# Fitting a helical minibinder to a redoxin surface

How do you cover exposed aromatic rings and prolines while satisfying the acidic side chains and backbone groups between them? That was the problem posed by this site on a redoxin domain-containing protein from Actinomycetes.

Target sequence: MLTTGETPRQVPLTEHTGRQVTLGGPAARPVLAVFVPFAFSPVCSDELSRLNTVLPELTAAADVVAVSCDPVASLRAWADHDGLGFPLLSDFWPHGAAAQTYGVFDPEQGHARRASVLLDTEGVIRWTTLSPAGKGRDPQLYLAAVGRLVGG

Starting 94-residue minibinder: SKSKEVVKYLLKVAKETKDFAVAIQALDLALAIAFYENPGFLEYQVGNIKELQKKYKGKDESLIRSQLEKIKYFSKFASPEVREKIEKILEKIE

Predicted structure:
Amino acid sequence: MLTTGETPRQVPLTEHTGRQVTLGGPAARPVLAVFVPFAFSPVCSDELSRLNTVLPELTAAADVVAVSCDPVASLRAWADHDGLGFPLLSDFWPHGAAAQTYGVFDPEQGHARRASVLLDTEGVIRWTTLSPAGKGRDPQLYLAAVGRLVGG
Amino acid sequence: SKSKEVVKYLLKVAKETKDFAVAIQALDLALAIAFYENPGFLEYQVGNIKELQKKYKGKDESLIRSQLEKIKYFSKFASPEVREKIEKILEKIE
Repeated sequence: MLTTGETPRQVPLTEHTGRQVTLGGPAARPVLAVFVPFAFSPVCSDELSRLNTVLPELTAAADVVAVSCDPVASLRAWADHDGLGFPLLSDFWPHGAAAQTYGVFDPEQGHARRASVLLDTEGVIRWTTLSPAGKGRDPQLYLAAVGRLVGG
Repeated sequence: SKSKEVVKYLLKVAKETKDFAVAIQALDLALAIAFYENPGFLEYQVGNIKELQKKYKGKDESLIRSQLEKIKYFSKFASPEVREKIEKILEKIE
């Protein structure tokens, strides 16, 4: 997994809406990238629903995206089903390219690990977290990390 | 009914396309739509993935593994009978 102070390569991805976007590189705002194993997983759905509840506070200071190795259409279905209010980025093709770039791809499972990274406006990693399988990430950690970044 | 029509179309796309990634994408979405109304779809989906694996031998093992892992994961939310059947089928694959 990449660490604080590293600058990941820019990775072109497709948003669940079909829009082309780039993860990493210079940006107008910090980016919180939440890697998830796969769409419709109950643990992932609970995590992203909890993230949805703090989204206004987070998006006051940073852009929030989730990233998984699922196809665009599956991510769109998931966002509609769960009412997710932030972009879901498809890392489906080349399979796991973004997850591999960030060192969070699990080759035995064929999907991303439960990792989150906070990128500053220069695309530099300022904070990371990695959760074990089956444990959801606490969105209060995101609020704290974003607050430290923009406050300093 | 609209869900059943979409699933039928996606299964047709997966069968007829010559693009491995398009086939996987069609099957992935078909599973996501069909599972909640018909957990028995999991067994049918294992067969679909095995056919793609045979047809596209040597292509993108990570895509195949991801799809089989999703089937295994979704089986945890099916009846005990369906879950045990899926686990036995998946053991025979690898």

All structures and effects here were computed, not measured. Each candidate was made from the best binder so far, the baseline, and compared with it.

## 1. Positions 29, 63, 66 and 69

With valine in place of Leu29, phenylalanine for Leu63, aspartate for Ser66 and serine for Glu69, the candidate lost to the baseline by a wide margin in predicted binding. Leu63 had rested against target Phe92, Trp93 and His95, and Ser66 against target Gly110. No reliable placement emerged, so no single substitution could be blamed.

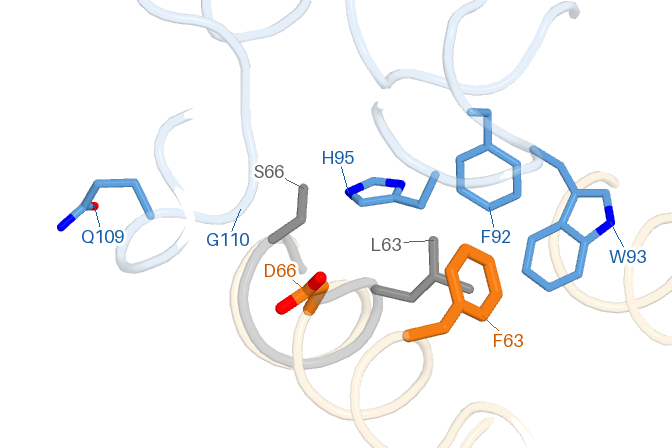
Phenylalanine for Leu63 and aspartate for Ser66 (old gray, new orange), with target Phe92, Trp93, His95 and Gly110 in blue. Each close-up shows one of several predicted models, with close polar atoms joined by dashes; some don't hold up in repeat predictions, and the text doesn't count them.

## 2. Positions 46 and 62

Alanine in place of Val46 and tyrosine in place of Ser62 made a much weaker predicted binder. Val46 had no consistent target contact, and Ser62 only grazed target His95. The candidate's docking was uncertain, leaving the loss unexplained.

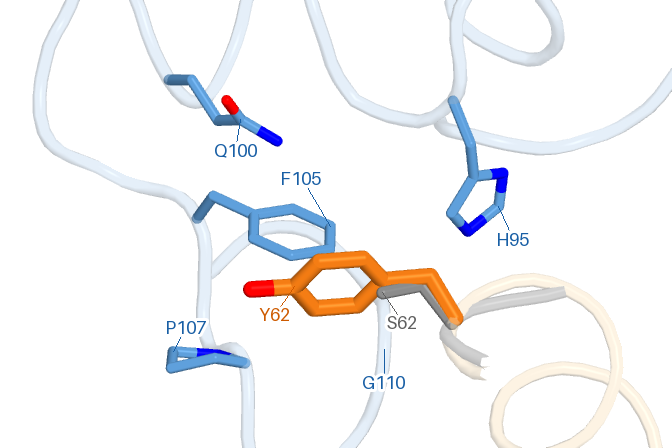
Tyrosine for Ser62, overlaid on the baseline pose near target His95, Phe105 and Pro107.

## 3. Positions 59 and 66

The expected effect of glutamate in place of Lys59 and methionine in place of Ser66 was stronger binding, and both were kept. On binder helix 4, serine had met only target Gly110. Methionine also reached target Phe38, Cys69, Asp70, His95 and His111, suggesting that its flexible, nonpolar chain filled a recess. Binder loop position 59 stayed off the interface, although its contribution was not separated.

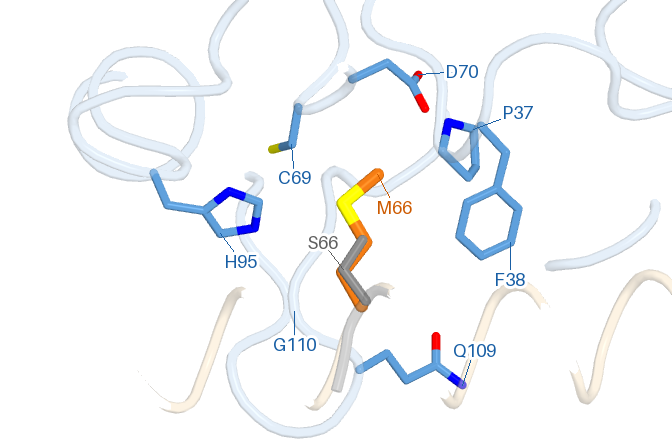
Methionine for Ser66, with target Phe38, Cys69, Asp70, His95 and Gly110.

## 4. Positions 25, 28, 69 and 70

With glutamate in place of Gln25, lysine for Asp28 and arginine for both Glu69 and Lys70, the modelled complex was far less stable. Asp28 had sat near the like-charged target Asp70, but also hydrogen-bonded to target Ser74. Binder Lys70 had formed a salt bridge with that same aspartate. Either arrangement may have been disturbed, but the candidate could not be positioned reliably.

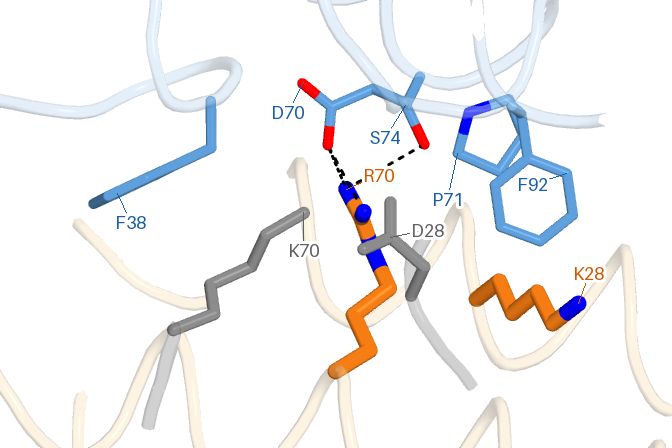
Lysine for Asp28 and arginine for Lys70, with target Phe38, Asp70 and Ser74.

## 5. Positions 63, 69 and 91

Proline in place of Leu63, glutamine for Glu69 and lysine for Glu91 were expected to strengthen the complex, and all entered the baseline. Proline retained target His95 but lost Phe92 and Trp93, while binder Phe20 picked up that tryptophan. Gln69 still touched target Gln109, and binder position 91 made no lasting contact. A smaller residue at 63 may have let the helices resettle, though no substitution was isolated.

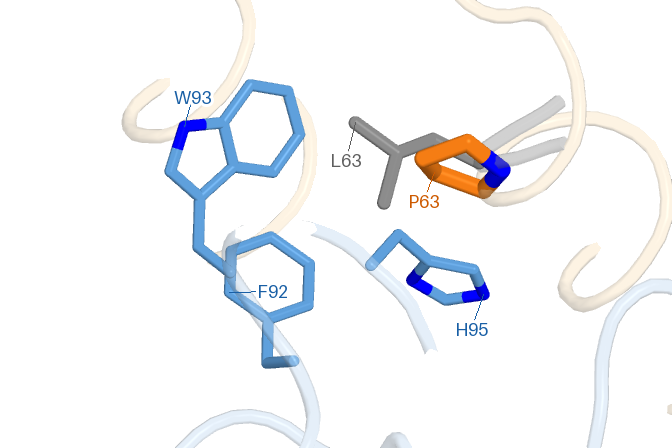
Proline for Leu63, with target Phe92, Trp93 and His95.

## 6. Positions 29 and 65

Between the baseline and a candidate with lysine in place of Leu29 and glutamine for Arg65, the baseline was much the better predicted binder. Arg65 had hydrogen-bonded to the target's Pro107 backbone and lain against its Glu108, while Leu29 skimmed target Ala73 and Ser74. Without a trustworthy pose, both substitutions remained suspects.

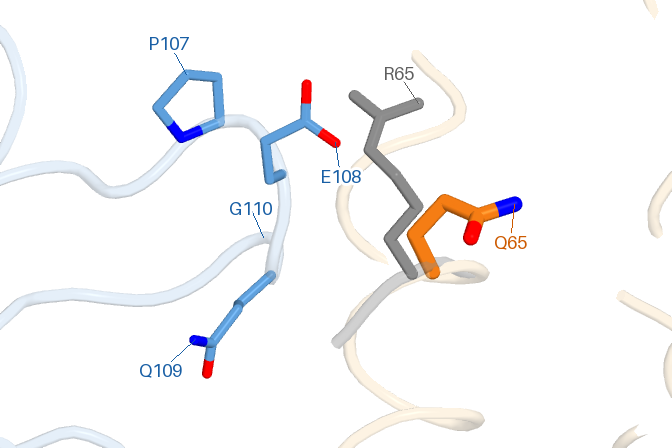
Glutamine for Arg65, overlaid on the baseline pose near target Pro107 and Glu108.

## 7. Position 29

Asparagine in place of Leu29, alone, gave a far weaker predicted binder. No dependable pose was found, and leucine's faint contact with target Ala73 and Ser74 hardly explained the loss. Leucine may have supported binder helix 2 through its nonpolar bulk and helical preference, a combination that valine and lysine also lacked.

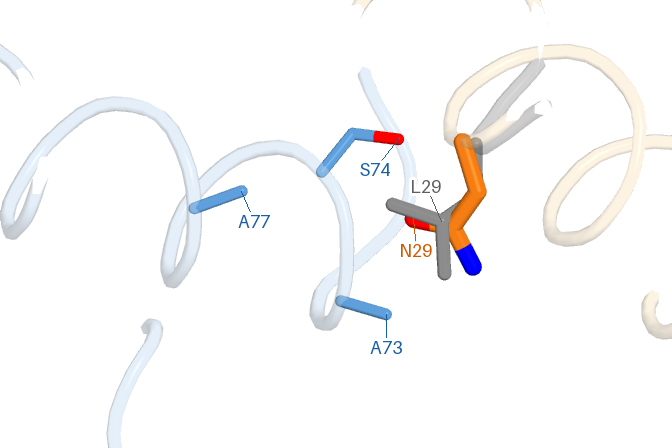
Asparagine for Leu29, overlaid on the baseline pose near target Ala73, Ser74 and Ala77.

## 8. Position 25

The predicted effect of glutamate in place of Gln25 was tighter binding, so it was carried forward. Both side chains lay against target Pro71 and Phe92, with no new salt bridge to explain the gain. Elsewhere, binder Phe35 gained target Phe40 and binder Pro63 gained target Trp93, while other contacts lapsed, suggesting a shift in seating. Candidate 4 had contained this same substitution, showing how a losing combination can hide a useful change.

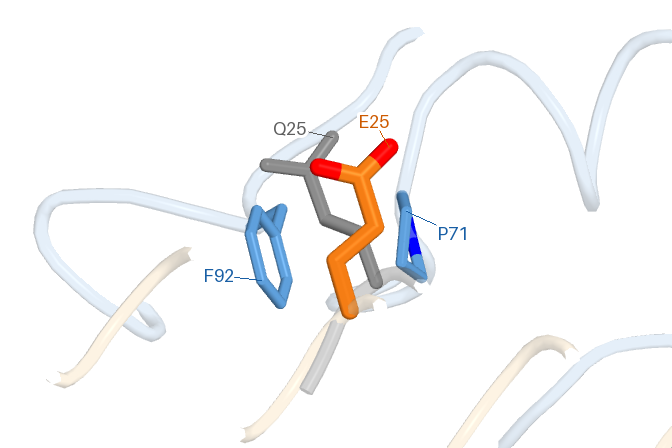
Glutamate for Gln25, with target Pro71 and Phe92.

## 9. Positions 8, 62 and 70

With asparagine in place of Lys8, tyrosine for Ser62 and arginine for Lys70, the computed complex was much less stable. Binder position 8 stayed clear of the target, while tyrosine extended serine's contact with target Phe105 to His95, Pro107 and Gly110. Arginine kept the salt bridge but left target Phe38 for Pro71 and Ser74. Added contacts evidently did not guarantee a better fit.

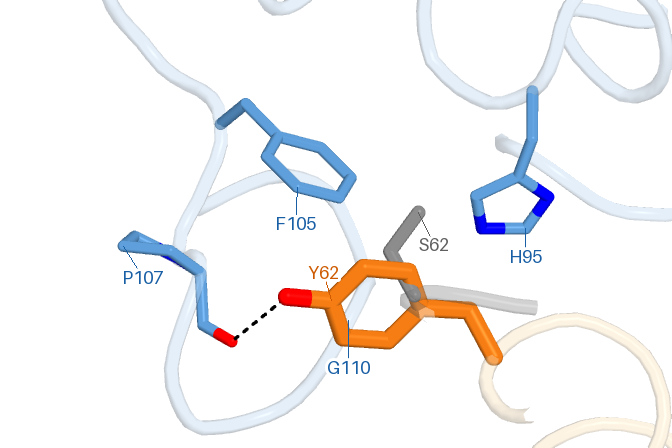
Tyrosine for Ser62, with target His95, Phe105, Pro107 and Gly110.

## 10. Positions 36 and 70

Leucine in place of Tyr36 and arginine in place of Lys70 were expected to weaken the complex sharply. Leucine retained target Phe40 and His81, and arginine retained target Phe38 and Asp70. However, binder Phe35 and Pro63 lost the contacts gained in candidate 8, so the cost may have arisen elsewhere in the interface.

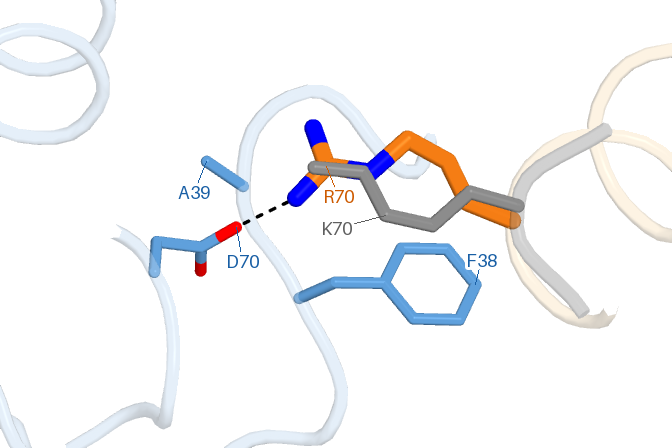
Arginine for Lys70, with target Phe38, Ala39 and Asp70.

## 11. Positions 30, 36, 62 and 74

With serine in place of Ala30, leucine for Tyr36 and tyrosine for both Ser62 and Phe74, the candidate beat the baseline in predicted binding and replaced it. Tyr74 kept phenylalanine's contacts with target Phe38 and Phe40, lost target Ser41, and added a hydrogen bond to the target's Ala39 backbone. Tyr62 covered target Pro107 as well as Phe105, Leu36 kept its predecessor's partners, and Ser30 had none.

Credit could not be divided, but Leu36 and Tyr62 were acceptable here, casting suspicion on arginine in the previous two candidates.

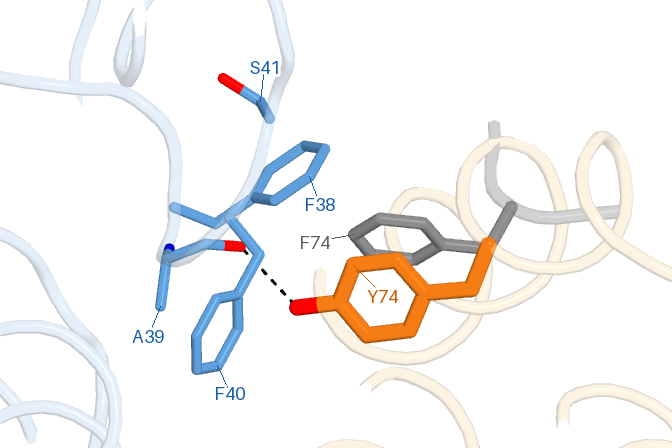
Tyrosine for Phe74, with target Phe38, Ala39, Phe40 and Ser41.

## 12. Position 70

Arginine in place of Lys70, now alone, made a much weaker binder in the model. It preserved the contact with target Phe38 and the bridge to target Asp70, even adding a hydrogen bond to the target's Ala39 backbone. These contacts did not explain the penalty. With charge unchanged, the broader guanidinium group plausibly fitted worse than lysine's compact amine.

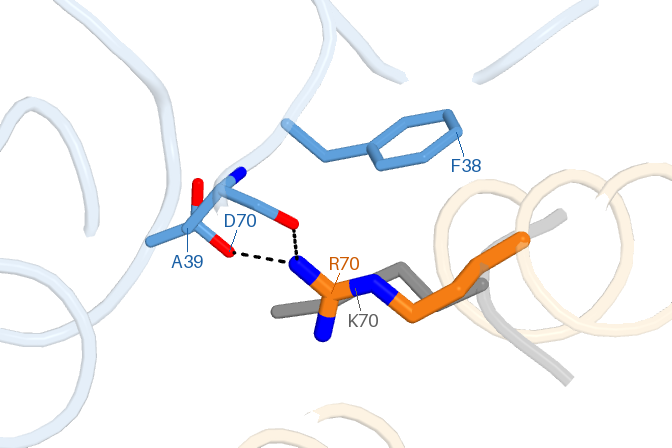
Arginine for Lys70, beside target Phe38, Ala39 and Asp70.

## 13. Position 73

The computed effect of threonine in place of Tyr73 was stronger binding, and it joined the baseline. Tyrosine had touched target Phe38, Ser41 and Pro42, whereas threonine kept only Phe38. Binder Gln69 now reached that ring, and binder Phe77 reached target Pro42. Removing bulk probably let these neighbours approach.

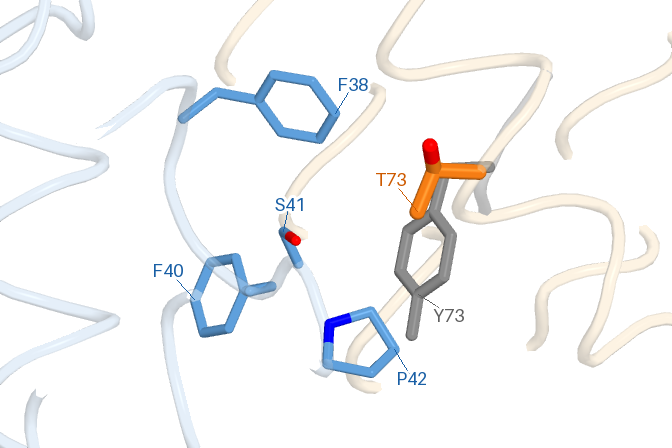
Threonine for Tyr73, with target Phe38, Ser41 and Pro42.

## 14. Position 70

With arginine in place of Lys70 on the updated baseline, the predicted complex was again far less stable. The salt bridge survived, but arginine traded target Phe38 for Pro71 and Phe92, both of which binder Glu25 lost. Trimming nearby position 73 had apparently not helped accommodate it.

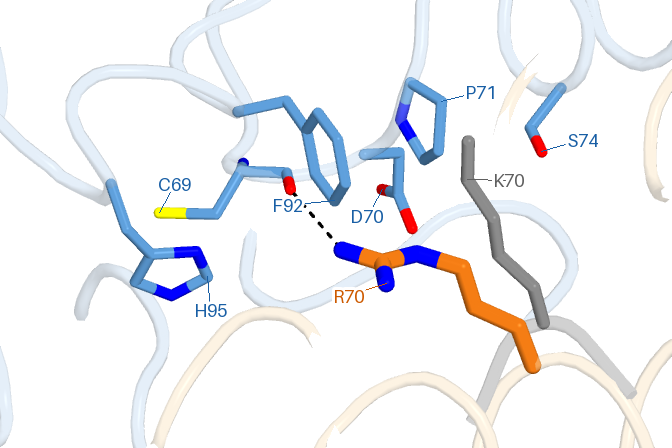
Arginine for Lys70, with the old binder overlaid on the new pose near target Asp70, Pro71 and Phe92.

## 15. Positions 36 and 69

Glutamine in place of Leu36 and threonine in place of Gln69 were expected to weaken the complex, and neither was kept. Gln36 retained leucine's partners and added a hydrogen bond to target His81. Thr69 added one to the target's Gln109 backbone but lost target Phe38. The new bonds may not have repaid lost packing and the cost of stripping water from polar groups.

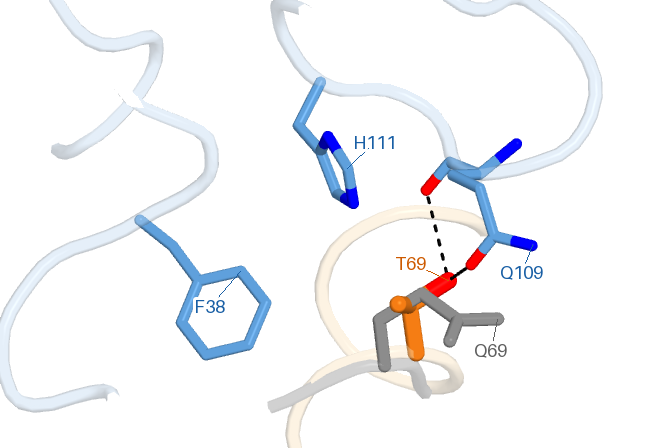
Threonine for Gln69, with target Phe38, Gln109 and His111.

## What the target wanted

Candidate 13 was the overall best, with far better predicted binding than the start.

Final sequence: SKSKEVVKYLLKVAKETKDFAVAIEALDLSLAIAFLENPGFLEYQVGNIKELQKKYKGEDEYPIRMQLQKIKTYSKFASPEVREKIEKILKKIE

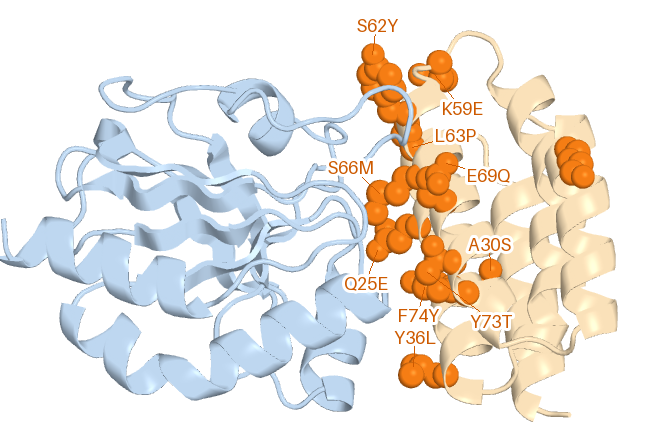
The final complex, with the target pale blue, the binder pale orange and substituted side chains as orange spheres.

On binder helix 4, the predictions favored a long, flexible methionine at 66 reaching between target Phe38 and His95, and lysine at 70 pairing with target Asp70. Around these, they favored small threonine at 73 and, within combinations, glutamine at 69, proline at 63 and tyrosines at 62 and 74.

On binder helix 2, they favored glutamate at 25 against target Pro71 and Phe92, and retaining leucine at 29. Nonpolar binder residues Phe20, Ile24, Phe35 and Leu36 covered target Trp93, Phe92 and Phe40.

The predictions argued most clearly against arginine at binder position 70 and asparagine at 29, then against a bulky tyrosine at 73. More tentatively, they disfavored trading nonpolar packing for extra hydrogen bonds at 36 and 69.